Reading nanobody mutations against a LuxR family regulator

The target is a LuxR family transcriptional regulator from Rhodospirillales: MNDGQADIPSLTPREKQCLTHLALGLRVQELADRIGISTKTAEKQIASARKKLGAATRDQAVAIAINLKLI

The starting binder is a nanobody: QVQLVESGGGVVQPGRSLRLSCAASGFLSDFNLLGWYRQAPGKQRELVARIIVLFDATNYADSVKGRFTISRDNSKNTMYLQMNSLKPEDTAVYYCAAIKVISGGGDPSYWGQGTQVTVSS

Co-folded model of the target and the binder:
């Protein structure tokens, strides 16, 4: 039986990067600049992470990611 | 440590409904993730639905969205999969699972024995 990676939600490295910077208190514009992407791209990454985690809010996505040790 | 037992599988016609139950010997609220998986003959096991327990956040495979609903009743230590509008492609062995996420990885997972769901004429 496969008890590995498929059982926990999987985030891309960019999605993790965005959530980590949100967890540090950065605004989306600040994290986008720090990562070297557009604000619009950062918003898309955050939205994609929210969808994968089933999160109702940005803050909930960060909390879930920490709870599941994804970041 | 924790035993999971599925029930409610069977043979049904397309378009009908089934409700699967997964009874746990321990507290489902102690896990980070609860879920239903399925495996059809010759295919890899796939996630059907999951609950992220602390947040009651749910996810569904695209193939079942709008037709299947995962839920739980903590007072009965049971989780459920309501399967509506069943199709032949839903035919599989369905497994429930509970996963505890721990520091250092190797996240313990507990699985039921599986219950067969067959959707055919």
């Amino acid at each position: 039986m496969n008890d590995g990676q498929a059982d926990i939600p999987s985030l891309t490295p960019r999605e993790k990067q965005c959530l980590t910077h949100l967890a540090l208190g950065l605004r989306v514009q600040e994290l986008a600049d720090r990562i070297g992407i557009s604000t619009k791209t950062a918003e898309k990454q955050i939205a994609s992470a929210r969808k994968k985690l089933g999160a109702a809010t940005r803050d909930q996505a960060v909390a879930i990611a920490i709870n599941l040790k994804l970041i | 440590q924790v035993q999971l037992v599925e029930s409610g599988g069977g043979v049904v016609q397309p378009g009908r409904s089934l409700r699967l139950s997964c009874a746990a010997s321990g507290f489902l609220s102690d896990f980070n993730l609860l879920g239903w998986y399925r495996q059809a003959p010759g295919k890899q096991r796939e996630l059907v639905a999951r609950i992220i327990v602390l947040f009651d956040a749910t996810n569904y495979a695209d193939s079942v969205k709008g037709r299947f609903t995962i839920s739980r009743d903590n007072s009965k230590n049971t989780m459920y999969l309501q399967m509506n509008s069943l199709k032949p492609e839903d035919t599989a062995v369905y497994y429930c699972a509970a996963i505890k996420v721990i520091s250092g990885g190797g996240d313990p997972s507990y699985w039921g024995q599986g219950t067969q769901v067959t959707v055919s004429s």

The site combines the target's N-terminal loop, including Asp7, Ile8 and Pro9, with a helical surface carrying the hydrophobic Leu53, Ala63, Ile64 and Leu68. Residues are numbered sequentially along each chain, without an antibody numbering scheme. All structures and binding outcomes here are computed rather than measured. Each trial mutates the nanobody and is compared with the reference, the best design so far.

1. Leucine 33 in CDR1 rests against target Ile8, Pro9 and Leu68, while serine 109 in CDR3 grazes target Asp7. Would you regret ordering leucine 33 to isoleucine with serine 109 to aspartate? Probably, as predicted binding gets worse. No reliable pose emerges. Aspartate might repel Asp7, but this trial cannot separate the two mutations.

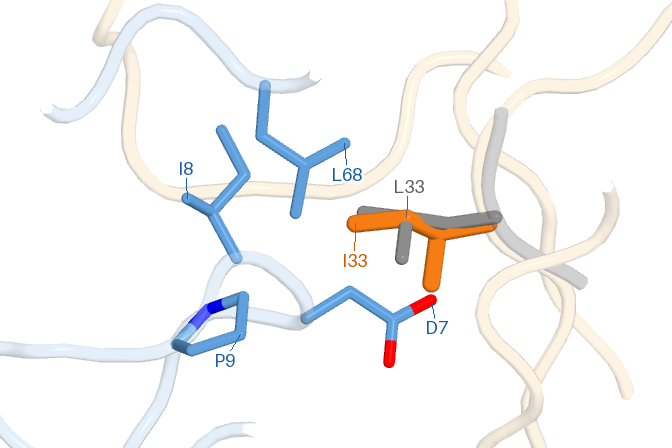
Leucine 33 to isoleucine near target Asp7, Ile8, Pro9 and Leu68, with the old side chain gray, the new orange and the target blue. Each close-up shows one of several predicted models, with close polar atoms joined by dashes; a bond that most other predictions lack is treated as absent in the text.

2. Arginine 50 in CDR2 lies against target Pro9, and serine 109 skims target Asp7. Is arginine 50 to tyrosine with serine 109 to asparagine a favourable change? No, it is predicted to be unfavourable. The pose is too uncertain to show why.

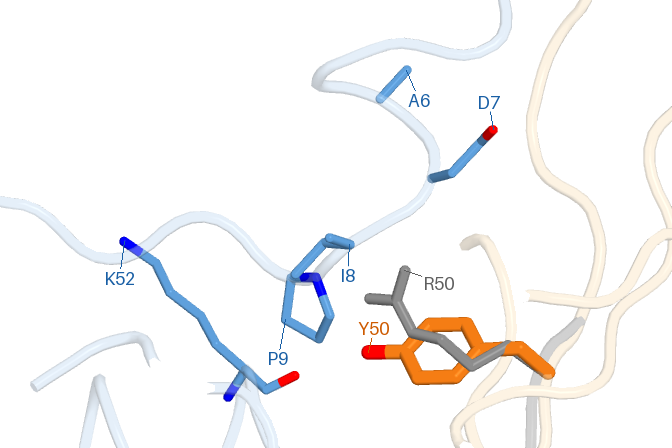
Arginine 50 to tyrosine, overlaid on the reference pose near target Asp7, Pro9 and Lys52.

3. Does arginine 50 to methionine, alone at that contact with target Pro9, favour or disfavour binding? It disfavours modelled binding, and the nanobody cannot be placed confidently. Methionine is long and flexible but uncharged, which suggests that arginine's charged, hydrogen-bonding tip matters.

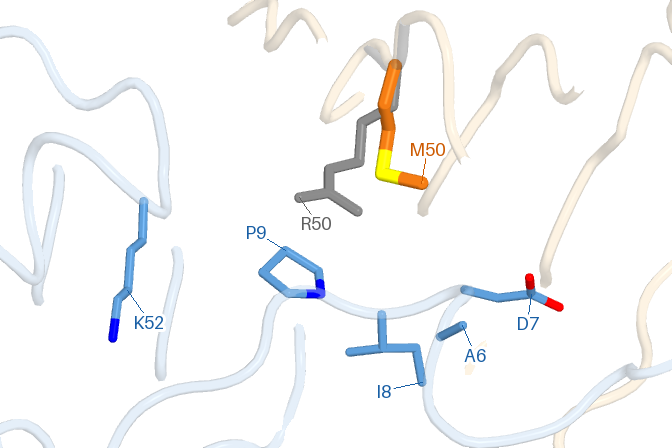
Arginine 50 to methionine, overlaid on the reference pose near target Asp7, Pro9 and Lys52.

4. Asparagine 59 in CDR2 brushes the target from Lys51 to Gly54. What affinity change is expected for asparagine 59 to isoleucine? A predicted decrease. There is no dependable pose, but an amide may suit this stretch because it can hydrogen-bond to exposed backbone, as isoleucine's side chain cannot.

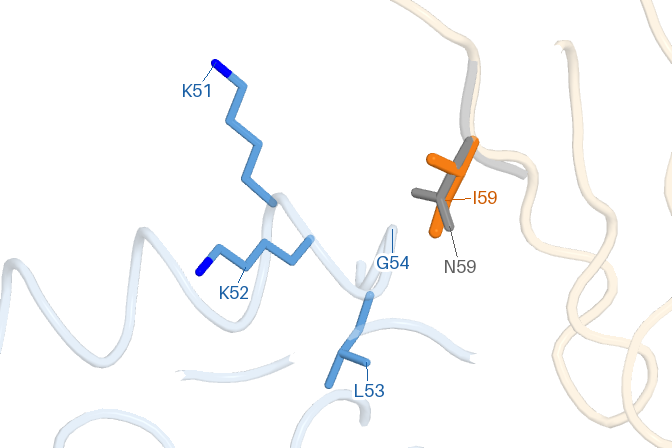
Asparagine 59 to isoleucine, overlaid on the reference pose near target Lys51 through Gly54.

5. Proline 108 in CDR3 has no lasting contact with the target. Is proline 108 to glutamate an order you would regret? No, predicted binding improves greatly, and this becomes the reference. Glu108 makes no steady contact either. Elsewhere, binder Asn32 gains target Leu68 and binder Leu54 gains target Ala63 and Ile64, while binder Ile52 and Phe55 lose target Leu68 and Asn67, respectively. The effect looks indirect, perhaps because removing proline frees the loop's backbone.

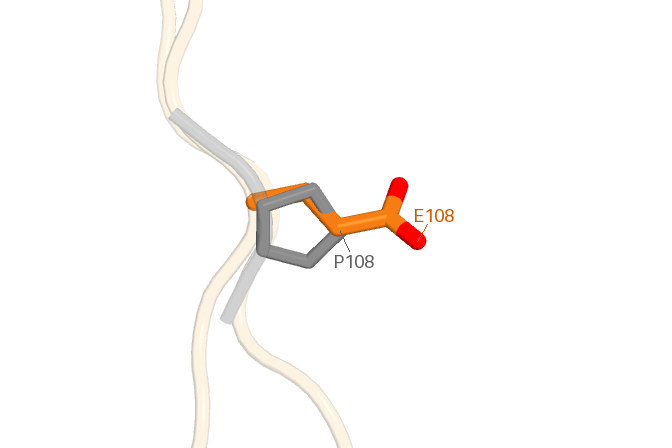
Proline 108 to glutamate, with no target residue close enough to draw.

6. In CDR3, isoleucine 102 grazes target Lys69 and aspartate 107 meets target Ile8. Is isoleucine 102 to tyrosine with aspartate 107 to tyrosine favourable? Yes, the prediction is favourable, and both are carried forward. Tyr102 remains marginal, Tyr107 covers target Ala6 and Ile8, and binder Trp111 also reaches Ala6. A ring plausibly suits this nonpolar patch better than a charge, though neither mutation is tested alone.

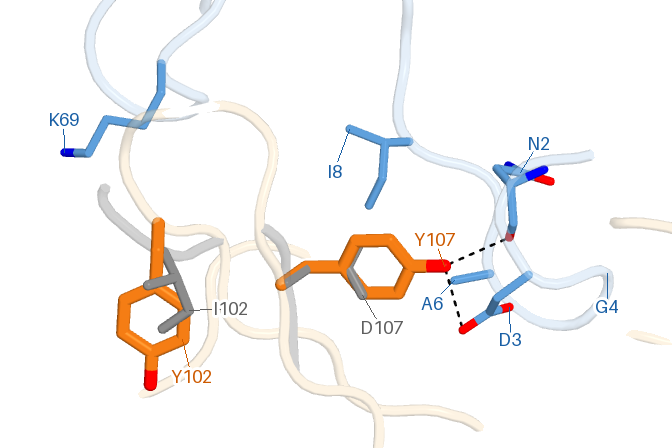
Aspartate 107 to tyrosine and isoleucine 102 to tyrosine, with target Ala6, Ile8 and Lys69.

7. Isoleucine 99 in CDR3 now sits against target Ala6 and Ile8. Does isoleucine 99 to arginine favour or disfavour binding? It strongly disfavours predicted binding. Arg99 forms a salt bridge with target Asp7, and binder Arg50 gains a hydrogen bond to the target's Lys52 backbone. However, position 99 leaves both former partners and binder Trp111 loses Ala6, so the new polar contacts apparently cannot replace the nonpolar packing.

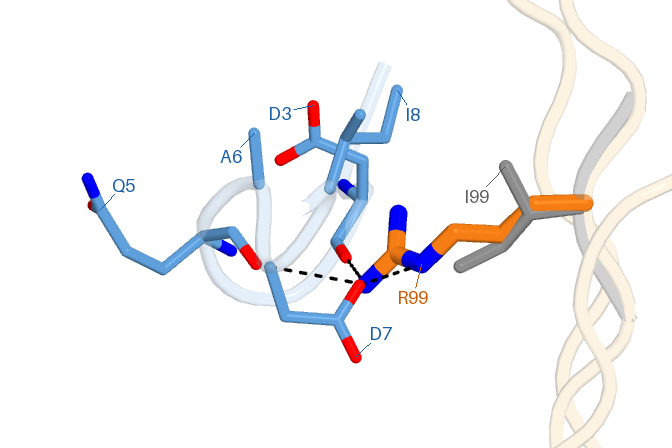
Isoleucine 99 to arginine beside target Ala6, Asp7 and Ile8.

8. Phenylalanine 55 in CDR2 lies across target Gln60, Ala63 and Ile64. What should phenylalanine 55 to threonine do to affinity? A decrease is expected. Thr55 keeps Gln60 and Ile64 but misses Ala63, and binder Asn32, Leu54 and Trp111 also lose packing. A small polar side chain probably covers this helix less well.

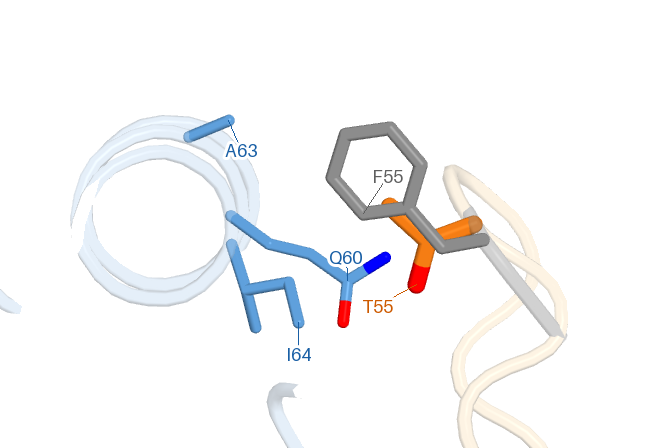
Phenylalanine 55 to threonine beside target Gln60, Ala63 and Ile64.

9. Would you regret ordering isoleucine 99 to phenylalanine, at the contact with target Ala6 and Ile8? Probably, since computed binding weakens. Phe99 retains only Ala6, which binder Trp111 loses, although binder Ile52 gains target Leu68. Hydrophobicity alone seems insufficient here, and shape may matter too.

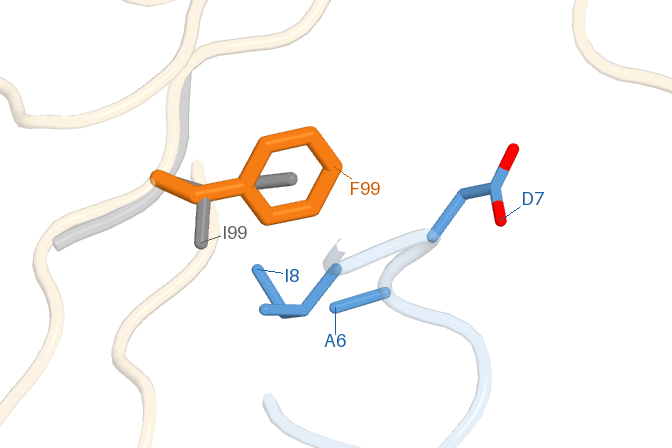
Isoleucine 99 to phenylalanine beside target Ala6, Asp7 and Ile8.

10. Is phenylalanine 55 to isoleucine a favourable change where the ring meets target Gln60, Ala63 and Ile64? No, it is modelled as unfavourable. Like threonine, isoleucine keeps Gln60 and Ile64 but loses Ala63. Since polar and nonpolar replacements both fall short, the ring's reach is the likelier requirement.

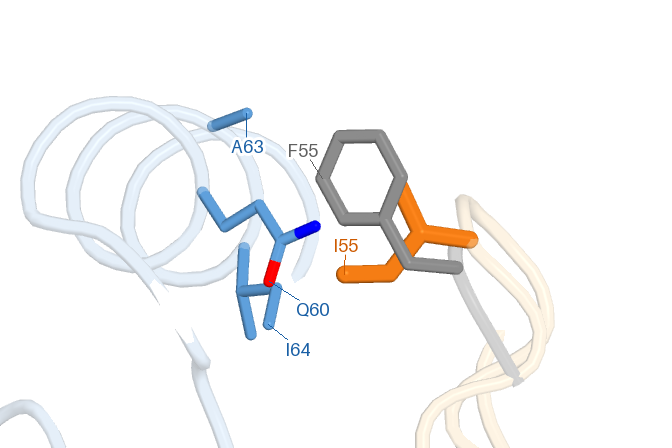
Phenylalanine 55 to isoleucine beside target Gln60, Ala63 and Ile64.

11. Arginine 50 now hydrogen-bonds to the target's Asp7 backbone as well as touching Pro9, while serine 103 in CDR3 skims target Lys69. Does arginine 50 to aspartate with serine 103 to glycine favour or disfavour binding? The pair heavily disfavours predicted binding and yields no trustworthy pose. Reversing the charge near Asp7 is a plausible cause, though glycine may also loosen CDR3.

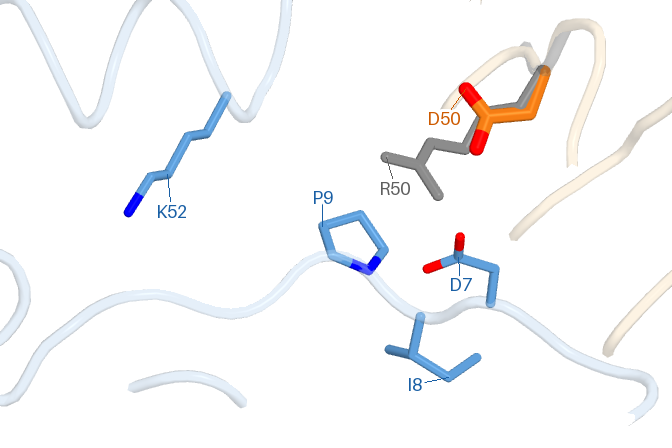
Arginine 50 to aspartate, overlaid on the reference pose near target Asp7, Pro9 and Lys52.

12. Arginine 50 engages target Asp7 and Pro9, and isoleucine 99 engages target Ala6 and Ile8. What affinity change is expected for arginine 50 to tyrosine with isoleucine 99 to tryptophan? A large predicted decrease. The placement is uncertain, so contacts offer no explanation, but two bulky rings may crowd the target's loop.

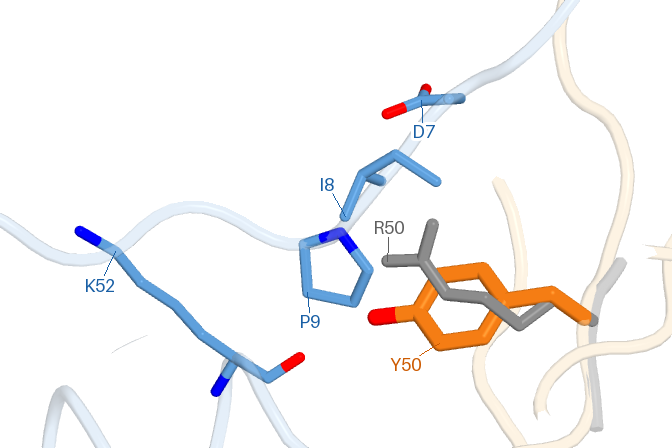
Arginine 50 to tyrosine, overlaid on the reference pose near target Asp7, Ile8, Pro9 and Lys52.

13. Glycine 106 in CDR3 has no stable target partner, while tyrosine 107 covers target Ala6 and Ile8. Would you regret glycine 106 to glutamate with tyrosine 107 to aspartate? Very likely, as modelled binding gets far worse. The pose shifts, Glu106 finds no steady partner, and Asp107 keeps only Ile8. Binder Asn32 and Trp111 lose target Leu68 and Ala6, respectively. Losing the ring, clustering acids beside binder Glu108, or both could be responsible.

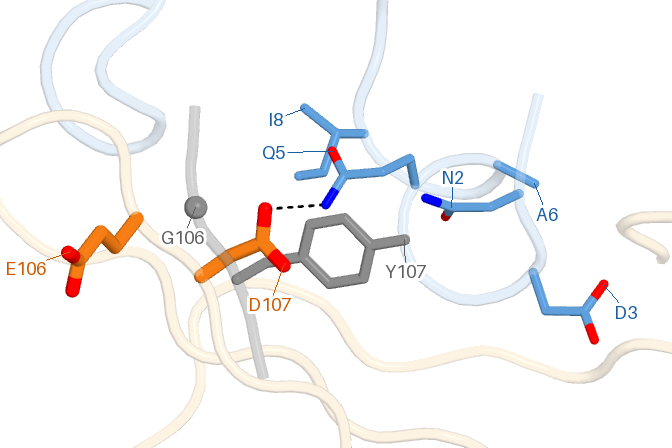
Tyrosine 107 to aspartate and glycine 106 to glutamate, with target Asp3, Ala6 and Ile8.

14. Threonine 58 in CDR2 only just reaches target Gly54. Is threonine 58 to isoleucine favourable? It is predicted to be neutral, so the reference stays. Ile58 is equally peripheral, which may explain the tolerance, although binder Ile52 gains target Leu68.

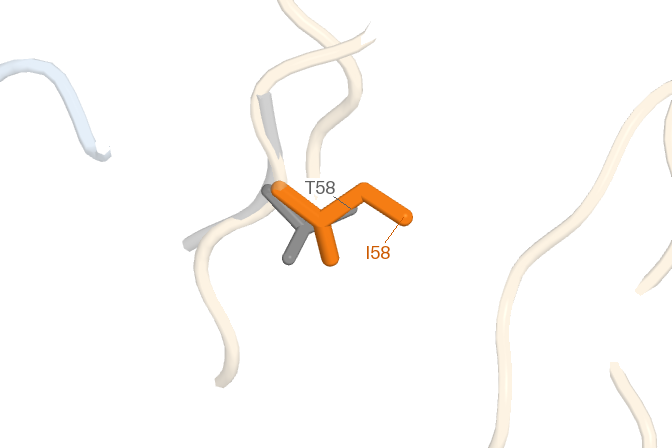
Threonine 58 to isoleucine, with no target residue close enough to draw.

15. Leucine 33 still touches target Ile8, Pro9 and Leu68. Does leucine 33 to isoleucine alone favour or disfavour binding? It favours predicted binding and joins the reference. Ile33 keeps Ile8 and Leu68 but releases Pro9, and binder Tyr107 loses target Ala6. Meanwhile binder Arg50 hydrogen-bonds to the target's Lys52 backbone, and binder Ile52 gains Leu68. The different branching may let these neighbours settle better. Trial 1's result could therefore reflect its aspartate or its earlier sequence background.

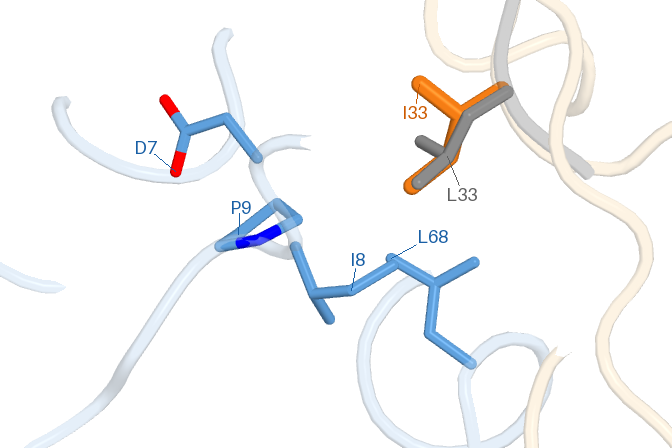
Leucine 33 to isoleucine beside target Asp7, Ile8, Pro9 and Leu68.

16. Alanine 57 in CDR2 rests on target Gly54, and tyrosine 102 brushes target Lys69. What affinity change is expected for alanine 57 to glycine with tyrosine 102 to arginine? None to speak of is predicted, and neither is kept. Both new residues only graze those partners, and binder Arg50 and Ile52 lose the contacts just gained. The contacts do not explain why this costs so little.

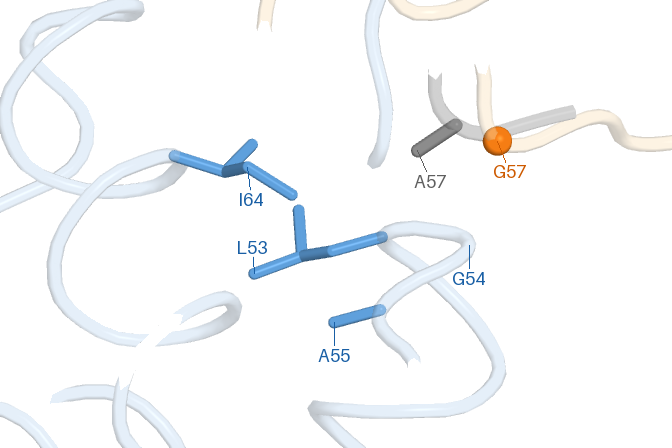
Alanine 57 to glycine beside target Leu53, Gly54, Ala55 and Ile64.

17. Isoleucine 52 in CDR2 nestles among target Leu53, Ile64 and Leu68, while isoleucine 99 meets target Ala6 and Ile8. Would you regret ordering isoleucine 52 to tyrosine with isoleucine 99 to leucine? Probably, because predicted binding falls sharply. Tyr52 keeps its partners, adds target Pro9 and hydrogen-bonds to the target's Lys52 backbone, but binder Arg50 loses Pro9. Leu99 trades target Ala6 for Asp7. Tyrosine may displace Arg50, or leucine may fit the loop poorly.

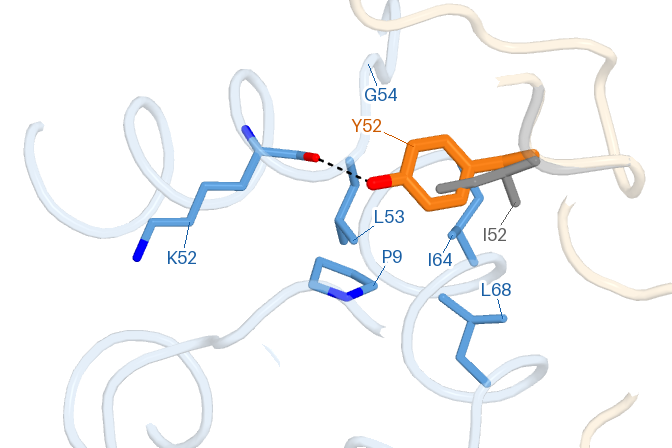
Isoleucine 52 to tyrosine beside target Pro9, Lys52, Leu53, Ile64 and Leu68.

The best design overall comes from trial 15 and is predicted to bind far better than the start, with moderate confidence in its modelled interface. It carries leucine 33 to isoleucine, isoleucine 102 to tyrosine, aspartate 107 to tyrosine and proline 108 to glutamate.

Its sequence is: QVQLVESGGGVVQPGRSLRLSCAASGFLSDFNILGWYRQAPGKQRELVARIIVLFDATNYADSVKGRFTISRDNSKNTMYLQMNSLKPEDTAVYYCAAIKVYSGGGYESYWGQGTQVTVSS

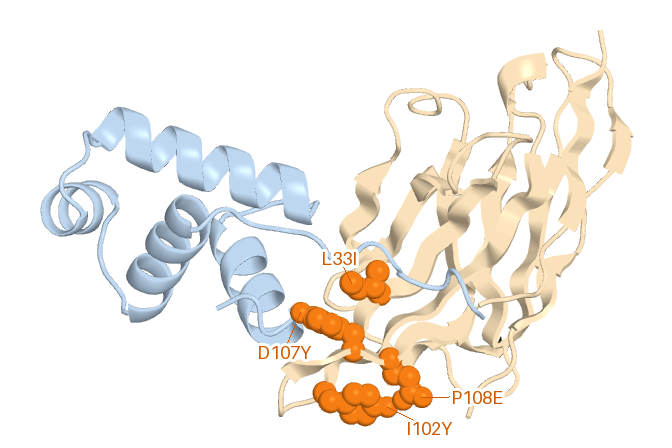
The whole final complex, with the target pale blue, the binder pale orange and side chains that differ from the start as orange spheres.

Against this target, the predictions favour closely fitted hydrophobic side chains. Binder Ile52 and Leu54 and the ring of Phe55 cover the helical surface, Ile33 bridges target Ile8 and Leu68, and binder Ile99 fits target Ala6 and Ile8. In CDR3 they also favour glutamate over proline at 108 and probably tyrosine at 107, although that position only changes alongside another.

Around this packing, they favour specific polar partners. In the final model, binder Arg50 forms a salt bridge with target Asp7 and hydrogen-bonds to the target's Lys52 backbone, while binder Asn59 hydrogen-bonds to the backbone of target Lys51 and Gly54. Binder positions 57, 58 and 102 appear more tolerant. The predictions argue against replacing Arg50, making 59 hydrophobic, shrinking Phe55 or putting a charged or aromatic side chain at 99, even when the replacement offers a new salt bridge.